Q: What is the target, and where does the binder sit?

A: The target is a bacterial DUF302 domain-containing protein, possibly just one domain of it. An antibody Fv is modelled against a helix near its N-terminus and the neighbouring loops and strands. The structures and binding effects are all predicted, not measured, and may be mistaken.

Q: Here is the target sequence: MLELSPRQMQVMERLIEAGFRPIAIPPYESALCMRKGECVAALAPVPNAGMKLLAPPSYLVDGNFSVKLKRGNGEIFVWKKRALAATPERVRELESFKKEIQEILESPPKQ

And here is the starting antibody: VH: QVQLVQSGAEVKKPGASVKVSCKAFGYTFTKYAMHWVRQAPGQGLEWVGWIYPSRGVINYAQKFQGRVTMTRDTSISTAYMELSRLRSDDTAVYYCARQYVTTINMDIWGQGTMVTVSS VL: DIQMTQSPSSVSASVGDRVTIACRASESISATLNWYQQRPGKAPQLLIYATDYLHSGVPSRFSGSGSGTDFTLTINSLQPEDFATYYCQQDDPGVWTFGGGTKLEIK

In silico complex, binder last:
Amino acid sequence: MLELSPRQMQVMERLIEAGFRPIAIPPYESALCMRKGECVAALAPVPNAGMKLLAPPSYLVDGNFSVKLKRGNGEIFVWKKRALAATPERVRELESFKKEIQEILESPPKQ
Amino acid sequence: QVQLVQSGAEVKKPGASVKVSCKAFGYTFTKYAMHWVRQAPGQGLEWVGWIYPSRGVINYAQKFQGRVTMTRDTSISTAYMELSRLRSDDTAVYYCARQYVTTINMDIWGQGTMVTVSS
Amino acid sequence: DIQMTQSPSSVSASVGDRVTIACRASESISATLNWYQQRPGKAPQLLIYATDYLHSGVPSRFSGSGSGTDFTLTINSLQPEDFATYYCQQDDPGVWTFGGGTKLEIK
């Protein structure tokens, strides 16, 4: 089970205040996963500091992280055998998510 | 060791308010979310809402929006749920329950507080 | 909100039997489905989290499975202490929903 320090819990609560929600995605031992809408990020504690992204945020496919791939004339979000079209609306949602979460993670903690 | 202890049973009239307390023992109160769940007599479990104690961030079930207020006092490791404009179908046992953040489950439950609303 | 439908609403079984309880979500949920056991007059207790992980101290006769919209709780070799009501529960996204419960009665 991943444990967060009080400082790291403060970062998590700022994310929750901004509308992010924790989501349990295997494996559970190494990351705190946070979703907003259909986008998701995996975060890890930074010793004696806040939290960091473990990987670029992604779009949820079947409740899990996806990889964006090219298929024909477009792009798709893929997890295992499941795929969603990477429509302009979904890509904009993901870019907005990336910007917002990064801004919160880069904010200094309160004393 | 780890436990949640709730305030005692309440009897209220329709239109009144009730405030239930939930005191945490044996763990760091601010490291976990707290949920409130109710159960009407002979019925199933119904989620009321959650609070994250450090900053007081809340989320209420839509059914209770506007009637429920969840607060906490971190200095005494205590969470509170206040339900206003009570009606007879609010008669239930009200539980507090601790949430594990990363696996998102309620691993420790209080003993429950019976709230009876009768005219 | 996602609705959770449990079936059956009640079941009678004998000690030693295998019992399966179903939980269906109104739409596909992420992998997080929890099961709780509630003995008469007691608070609920966490039984299974994240679909198929046994909570600490839960006997191995309990197991969970499922994905998407369909989830099951299985009790192998039913014991007298398993007489209880069982609830499934989901969190997606940040709104918690319980199933209606399944009451297990031991003949």
């Amino acid at each position: 089970m991943l444990e967060l320090s009080p400082r790291q819990m403060q970062v998590m609560e700022r994310l929750i205040e901004a509308g992010f929600r924790p989501i349990a995605i295997p494996p559970y031992e190494s990351a705190l996963c946070m979703r907003k809408g259909e986008c998701v990020a995996a975060l890890a504690p930074v010793p004696n500091a806040g939290m960091k992204l473990l990987a670029p945020p992604s779009y949820l496919v079947d409740g899990n992280f996806s990889v964006k791939l090219k298929r024909g004339n477009g792009e798709i979000f893929v997890w295992k055998k499941r795929a969603l079209a990477a429509t302009p609306e979904r890509v904009r949602e993901l870019e907005s998510f990336k910007k917002e979460i990064q801004e919160i993670l880069e904010s200094p903690p309160k004393q | 060791q780890v436990q949640l202890v709730q305030s005692g049973a309440e009897v209220k009239k329709p239109g009144a308010s009730v405030k239930v307390s939930c005191k945490a023992f044996g763990y760091t109160f601010t490291k976990y979310a707290m949920h409130w769940v109710r159960q009407a007599p002979g019925q199933g479990l119904e989620w009321v809402g959650w609070i994250y104690p450090s900053r007081g961030v809340i989320n209420y079930a839509q059914k209770f929006q506007g009637r429920v207020t969840m607060t906490r006092d971190t200095s005494i490791s205590t969470a509170y749920m206040e339900l206003s404009r009570l009606r007879s179908d609010d008669t239930a046992v009200y539980y507090c329950a601790r949430q594990y953040v990363t696996t998102i489950n309620m691993d420790i439950w209080g003993q429950g507080t019976m709230v009876t609303v009768s005219s | 909100d996602i609705q959770m439908t449990q079936s059956p609403s009640s079941v009678s079984a004998s000690v030693g039997d295998r019992v399966t309880i179903a939980c269906r979500a109104s739409e596909s949920i992420s992998a997080t489905l929890n099961w709780y056991q509630q003995r008469p007059g007691k608070a609920p207790q966490l039984l299974i989290y994240a679909t198929d992980y046994l909570h600490s101290g839960v006997p191995s006769r309990f197991s969970g499975s499922g994905s998407g919209t369909d989830f099951t709780l299985t009790i192998n070799s039913l014991q007298p202490e398993d007489f209880a009501t069982y609830y499934c529960q989901q969190d997606d996204p940040g709104v918690w929903t319980f199933g209606g419960g399944t009451k297990l009665e031991i003949k």

How do we refer to residues and compare designs?

A: Antibody residues are labelled heavy or light and numbered sequentially along each chain. Each design is compared with the best so far, called the reference.

Q: Take heavy Y52F/I104T with light Y53K. Heavy Tyr52 in CDR-H2 rests on target Glu13 and Ile16, heavy Ile104 in CDR-H3 covers target Pro22, Ile23 and Ala24, and light Tyr53 in CDR-L2 has no lasting contact. Does this design gain or lose predicted affinity?

A: It gains predicted affinity and becomes the reference. Heavy Phe52 keeps the same partners, heavy Thr104 retains target Pro22 and Ile23, and light Lys53 grazes target Glu29. Heavy Tyr32 also meets target Met1, and light Ser30 meets target Gly63. A smaller residue against the loop or a positive charge near the glutamate could help, but no single swap can be credited.

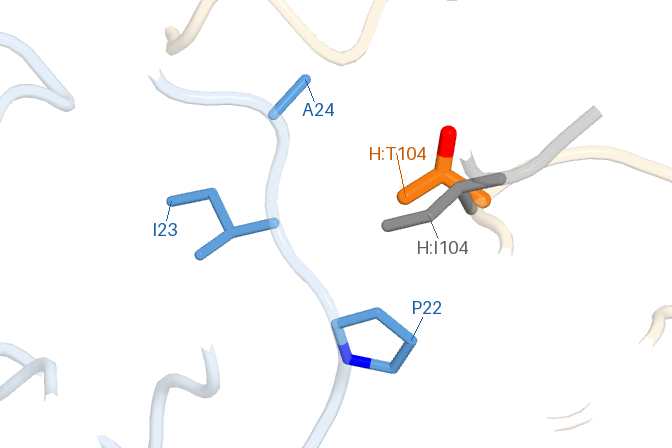
Heavy I104T beside target Pro22, Ile23 and Ala24, with the old side chain gray, the new one orange and target residues blue. Here and below, any dashes link polar atoms that lie close in one sampled model; some don't hold up in repeat predictions, and the text doesn't count them.

Q: Light Asp91 in CDR-L3 forms a salt bridge with target Arg21. Is light D91T predicted to bind less well than the reference?

A: No, better binding is predicted, and the swap is carried forward. Light Thr91 makes no consistent target contact. Light Ser28 now meets target Asp62, while heavy Tyr32 leaves target Met1. These contacts do not readily explain the gain. Perhaps shielding the aspartate from water costs more than its salt bridge repays.

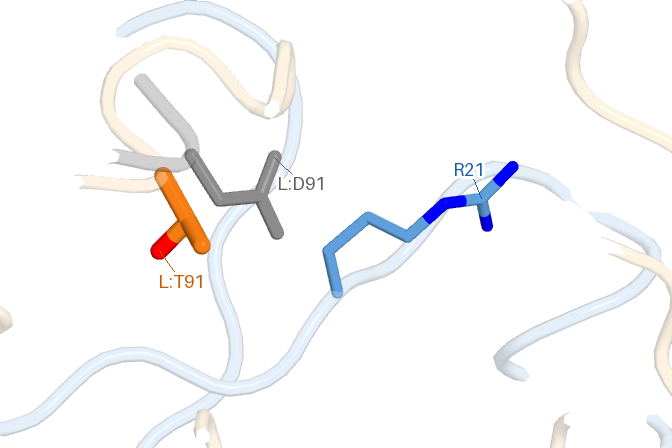
Light D91T with target Arg21.

Q: Heavy Val101 in CDR-H3 nestles against Met9, Met12 and Ile16 of the target helix. Would heavy V101D make the binder better?

A: Probably not; it looks far worse in the predictions, so the reference stands. No reliable bound arrangement emerges. The likely reason is that aspartate brings a charge into a hydrophobic patch with nothing to compensate it.

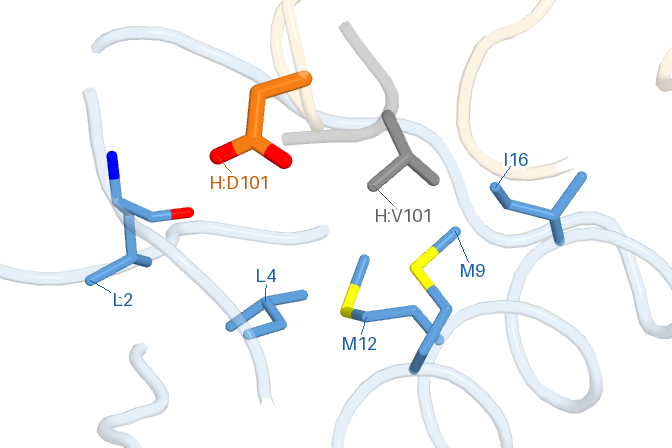
Heavy V101D laid onto the reference pose, with target Leu2, Leu4, Met9, Met12 and Ile16.

Q: Light Ile29 in CDR-L1 only brushes target Asp62 and Gly63. True or false: light I29Y is predicted to outperform the reference.

A: False, it is predicted to underperform, and isoleucine stays. Light Tyr29 makes a backbone hydrogen bond to target Arg35, heavy Val57 reaches target Ile16, and heavy Asn59 hydrogen-bonds to target Arg21. However, light Ser30 loses target Ile23 and light Ala31 loses target Pro26. The larger ring may shift CDR-L1, costing more than the new contacts provide.

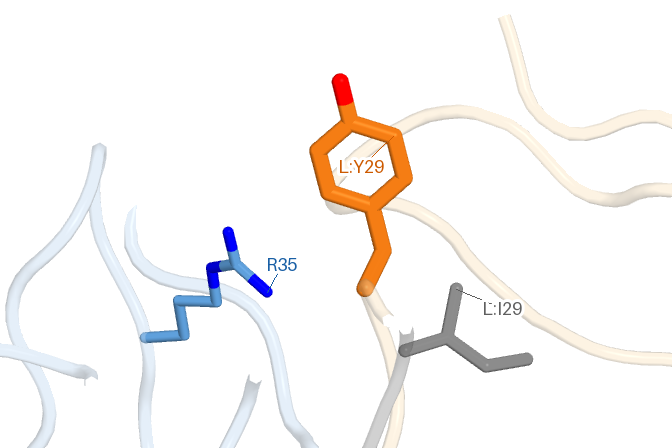
Light I29Y with target Arg35.

Q: Light Thr32, also in CDR-L1, hydrogen-bonds to the backbone of target Ala24. Is light T32M predicted to be affinity-enhancing, affinity-reducing or affinity-neutral?

A: It is predicted to be strongly affinity-reducing and is left behind. The antibody cannot be placed on the target with confidence. Methionine lacks threonine's hydroxyl, so it presumably forfeits the hydrogen bond, and its length may crowd the target loop.

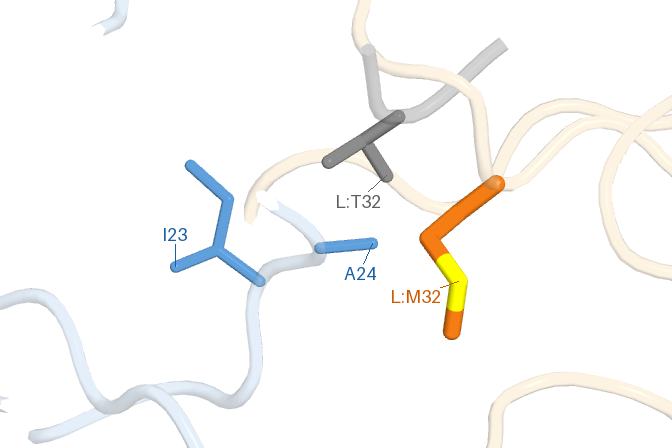
Light T32M with target Ile23 and Ala24.

Q: Its neighbour, light Ala31, lies against target Ala24 and Pro26 and shares a backbone-to-backbone hydrogen bond with that alanine. I'm tempted to drop light A31E. Would that mean missing a better binder?

A: No, drop it; predicted binding declines sharply. There is no trustworthy pose to inspect. Where backbones approach this closely, a long, charged side chain probably fits poorly against the nonpolar alanine and proline.

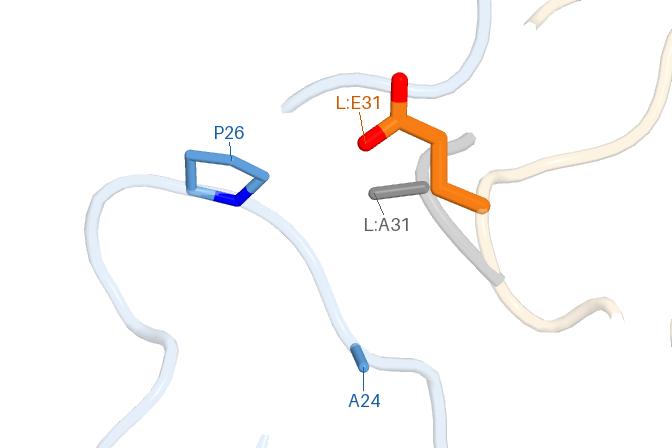
Light A31E with target Ala24 and Pro26.

Q: Heavy Thr104 sits on target Pro22 and Ile23. Tell me whether heavy T104L gains or loses predicted affinity.

A: It loses predicted affinity, so threonine remains. Leucine keeps both partners and adds target Ala24. But packing is lost between heavy Ser54 and target Glu13, heavy Val101 and target Ile16, and light Ser30 and target Ile23. Extra bulk here may prop the surrounding interface apart.

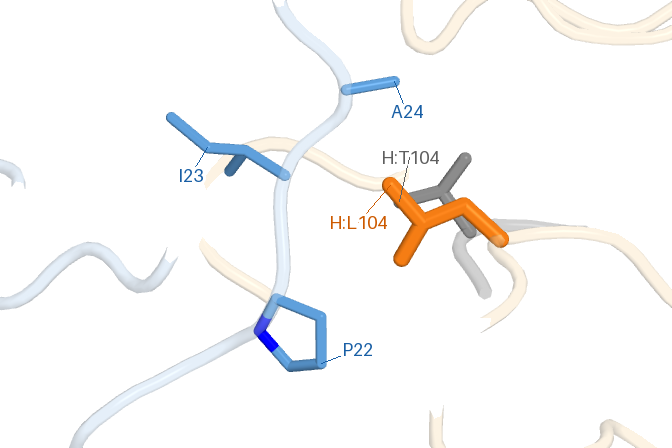
Heavy T104L with target Pro22, Ile23 and Ala24.

Q: Return to heavy Val101, on target Met9, Met12 and Ile16. Is weaker binding predicted for heavy V101W?

A: Yes, much weaker binding is predicted, and valine stays. Tryptophan keeps those partners and reaches target Leu4 and Leu32, while heavy Arg55 gains packing against target Glu13. Yet heavy Lys31, Ser54 and Thr102 lose their packing against target Met9, Glu13 and Leu4, respectively. The ring probably displaces its neighbours. Together with the aspartate design, this suggests the position needs something both hydrophobic and compact.

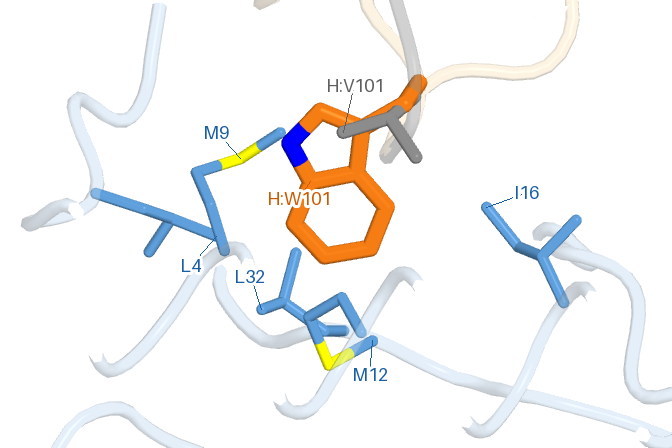
Heavy V101W with target Leu4, Met9, Met12, Ile16 and Leu32.

Q: Heavy Arg55 in CDR-H2 leans on target Glu17 and forms a salt bridge with it. Would heavy R55K improve the binder?

A: Probably not; computed binding looks far worse, so arginine is retained. Lysine preserves both interactions. Light Ser28 gains a hydrogen bond to target Asp62, light Thr32 and Pro93 gain packing against target Ala24 and Arg21, respectively, and light Ser30 loses target Ile23. The contacts do not explain so large a drop, though arginine's broad guanidinium group may suit this acidic stretch of helix better.

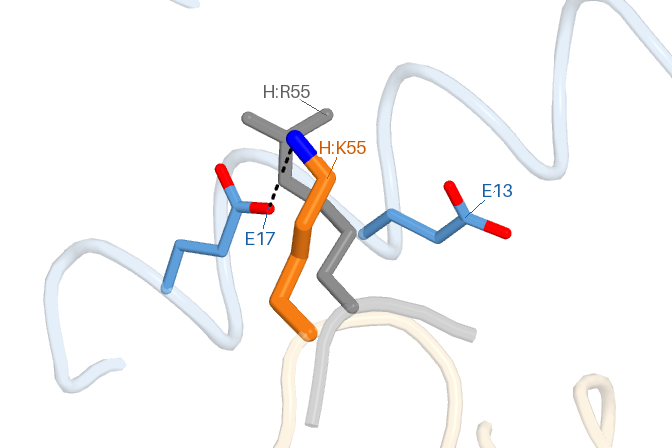
Heavy R55K with target Glu13 and Glu17.

Q: Heavy Tyr100 in CDR-H3 rests on target Leu2 and hydrogen-bonds to its backbone. True or false: heavy Y100L would outperform the reference.

A: False, it is expected to underperform and is not kept. Leucine only skims target Met1, and neighbouring heavy Val101 loses target Met9 and Met12. Tyrosine seems to hold the target's N-terminal segment, which may also help seat the valine.

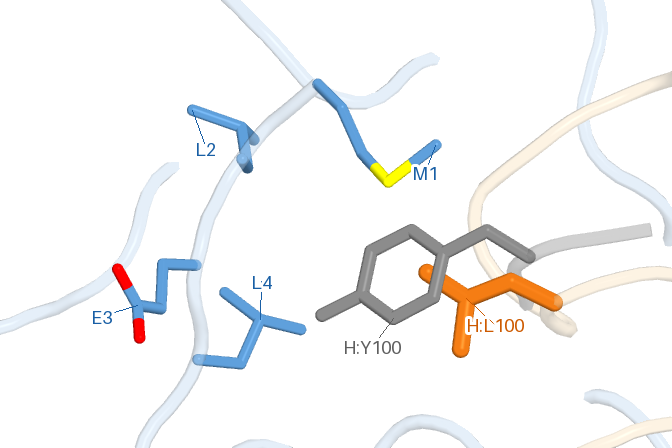
Heavy Y100L with target Met1, Leu2, Glu3 and Leu4.

Q: Light Ser30 in CDR-L1 touches target Ile23 and Gly63. How would you categorise the effect of light S30L on predicted affinity?

A: Strongly affinity-reducing, by prediction, so the reference is unchanged. No dependable complex is modelled. Leucine may simply be too large for a spot bordered by two target loops.

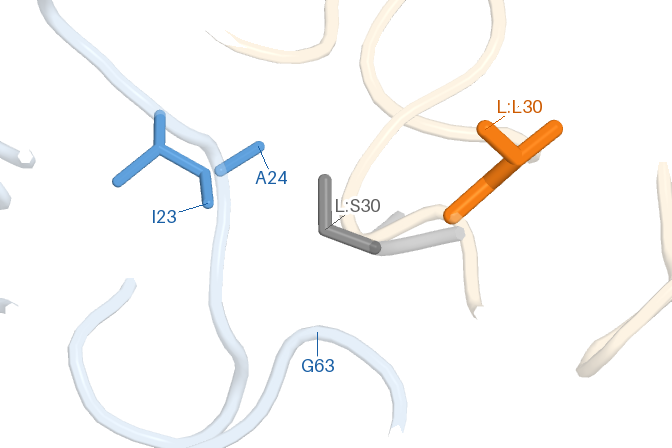
Light S30L laid onto the reference pose, with target Ile23, Ala24 and Gly63.

Q: Light S30A puts a smaller residue at that same spot by target Ile23 and Gly63. Would skipping it mean missing a better binder?

A: No, skip it; modelled binding falls steeply. Alanine keeps target Ile23 but loses Gly63, while light Ser28 leaves target Asp62 and light Ala31 leaves target Pro26. Bulk alone therefore cannot account for both swaps. Each removes the hydroxyl, so serine's polarity may matter along with its size.

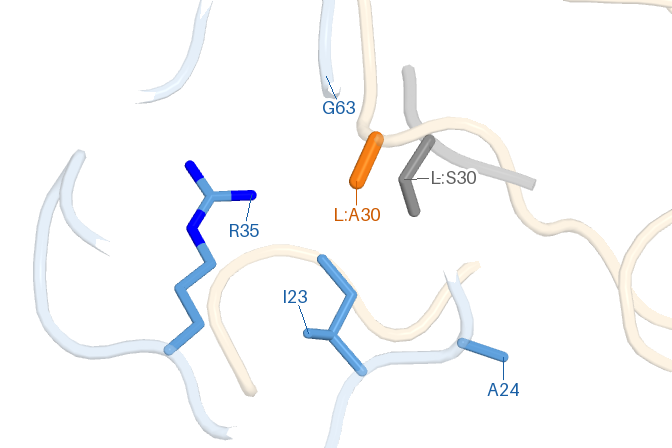
Light S30A with target Ile23, Ala24, Arg35 and Gly63.

Q: Consider heavy S54T/T104V with light D92I. Heavy Ser54 in CDR-H2 touches and hydrogen-bonds to target Glu13, heavy Thr104 sits on target Pro22 and Ile23, and light Asp92 in CDR-L3 forms a salt bridge with target Arg35. Is computed affinity gained or lost?

A: Predicted affinity is lost, and none of these swaps is kept. Heavy Thr54 and Val104 preserve their predecessors' contacts. Light Ile92 trades the salt bridge for contact with target Ile23, which light Ser30 loses, and light Ser28 gains a hydrogen bond to the backbone of target Asp62. The missing charge pair is a plausible cause, but the swaps cannot be separated.

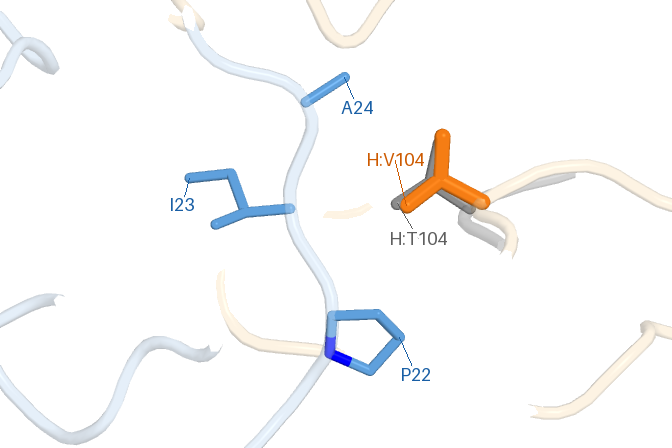
Heavy T104V with target Pro22, Ile23 and Ala24.

Q: Heavy Ala33 in CDR-H1 has no persistent contact with the target. Is heavy A33Y expected to bind less well than the reference?

A: No, better binding is expected, and this design becomes the reference. Heavy Tyr33 reaches target Ile16. Heavy Lys31 gains a hydrogen bond to the backbone of target Leu4, and heavy Arg55 adds packing and a salt bridge with target Glu13. Meanwhile heavy Val101 loses target Ile16, heavy Thr102 loses target Leu4, and light Ser28 loses target Asp62. The ring probably fills unused space beside the helix.

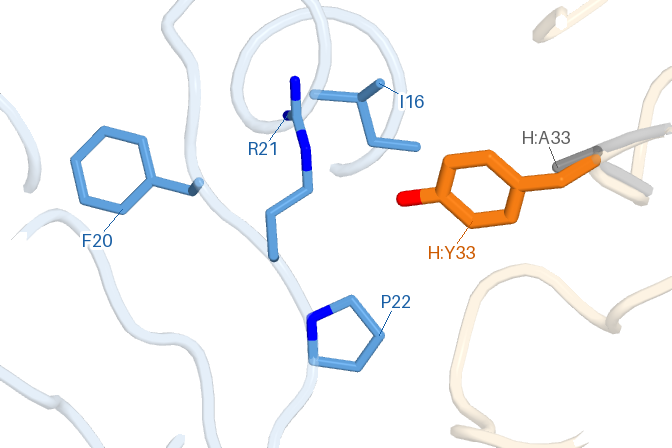
Heavy A33Y with target Ile16, Phe20, Arg21 and Pro22.

Q: Heavy Tyr33 now rests on target Ile16, light Ala31 meets target Pro26, and light Pro93 in CDR-L3 grazes target Arg35. Would heavy Y33L with light A31I/P93Y make the binder better?

A: Probably not; predicted binding looks worse, and the reference holds. Heavy Leu33 scarcely reaches target Ile16, light Ile31 touches target Ala24 and Pro26, and light Tyr93 finds no stable partner. Target Ile16 gains heavy Trp50 and Val101 but loses heavy Val57, and heavy Tyr100 hydrogen-bonds to the backbone of target Leu4. Poorer filling beside the helix or crowding on the light side could contribute, but neither is isolated.

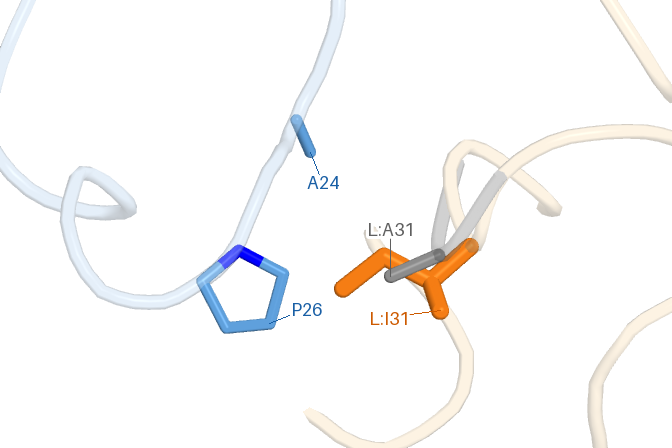
Light A31I with target Ala24 and Pro26.

Q: Take heavy Y33A/F52W/Y100L. Heavy Tyr33 touches target Ile16, heavy Phe52 touches target Glu13 and Ile16, and heavy Tyr100 covers target Met1 and Leu2, hydrogen-bonding to the latter's backbone. True or false: this design would outperform the reference.

A: False, it is predicted to underperform by a wide margin and is set aside. Heavy Ala33 falls out of contact, heavy Trp52 adds target Met9, and heavy Leu100 keeps only target Met1. Heavy Trp50 and light Thr32 gain some packing, and heavy Arg55 no longer sits near the like charge of target Arg14. But it loses its salt bridge to target Glu13, and heavy Lys31 loses its hydrogen bond to target Leu4. Single swaps favor both tyrosines, so their removal probably contributes, while the effect of heavy F52W stays unresolved.

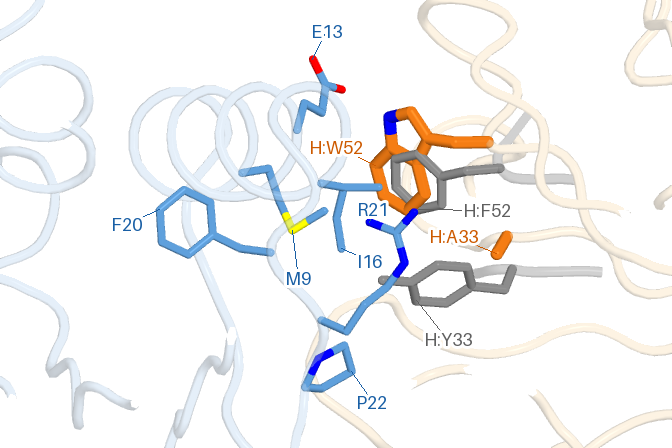
Heavy Y33A/F52W with target Met9, Glu13, Ile16, Phe20, Arg21 and Pro22.

Q: Which design comes out best overall?

A: The one carrying heavy A33Y/Y52F/I104T and light Y53K/D91T. It is predicted to bind far better than the start, with a confidently modelled interface.

Its sequence is: VH: QVQLVQSGAEVKKPGASVKVSCKAFGYTFTKYYMHWVRQAPGQGLEWVGWIFPSRGVINYAQKFQGRVTMTRDTSISTAYMELSRLRSDDTAVYYCARQYVTTTNMDIWGQGTMVTVSS VL: DIQMTQSPSSVSASVGDRVTIACRASESISATLNWYQQRPGKAPQLLIYATDKLHSGVPSRFSGSGSGTDFTLTINSLQPEDFATYYCQQTDPGVWTFGGGTKLEIK

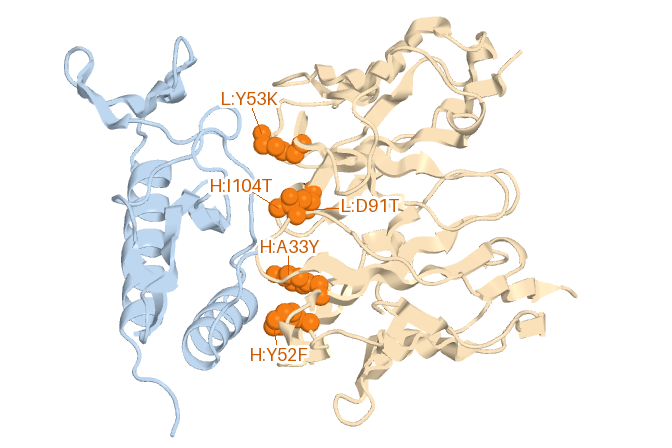
The whole final complex, with the target pale blue, the binder pale orange and side chains that differ from the start as orange spheres.

Q: What does this target want from a binder?

A: Along the target helix, the predictions favor compact, hydrophobic heavy Val101 on Met9 and Met12, aromatic heavy Tyr33 on Ile16, and heavy Arg55 against Glu13 and Glu17, with heavy Phe52 and Ser54 alongside. At the target's N-terminus, they favor heavy Tyr100, which both packs and hydrogen-bonds.

Against the target loop from Pro22 to Pro26, they favor small residues: heavy Thr104 and light Ser30, Ala31 and Thr32. They also prefer neutral threonine to aspartate at light position 91. Light Lys53 pairs with target Glu29, though its own contribution is uncertain.

The predictions disfavor negative charge at heavy 101 or light 31, extra bulk in CDR-L1 or at heavy 101 and 104, and even the mild-looking heavy R55K and light S30A. They favor a larger side chain where there seems to be room for it, but not merely because it touches more of the target.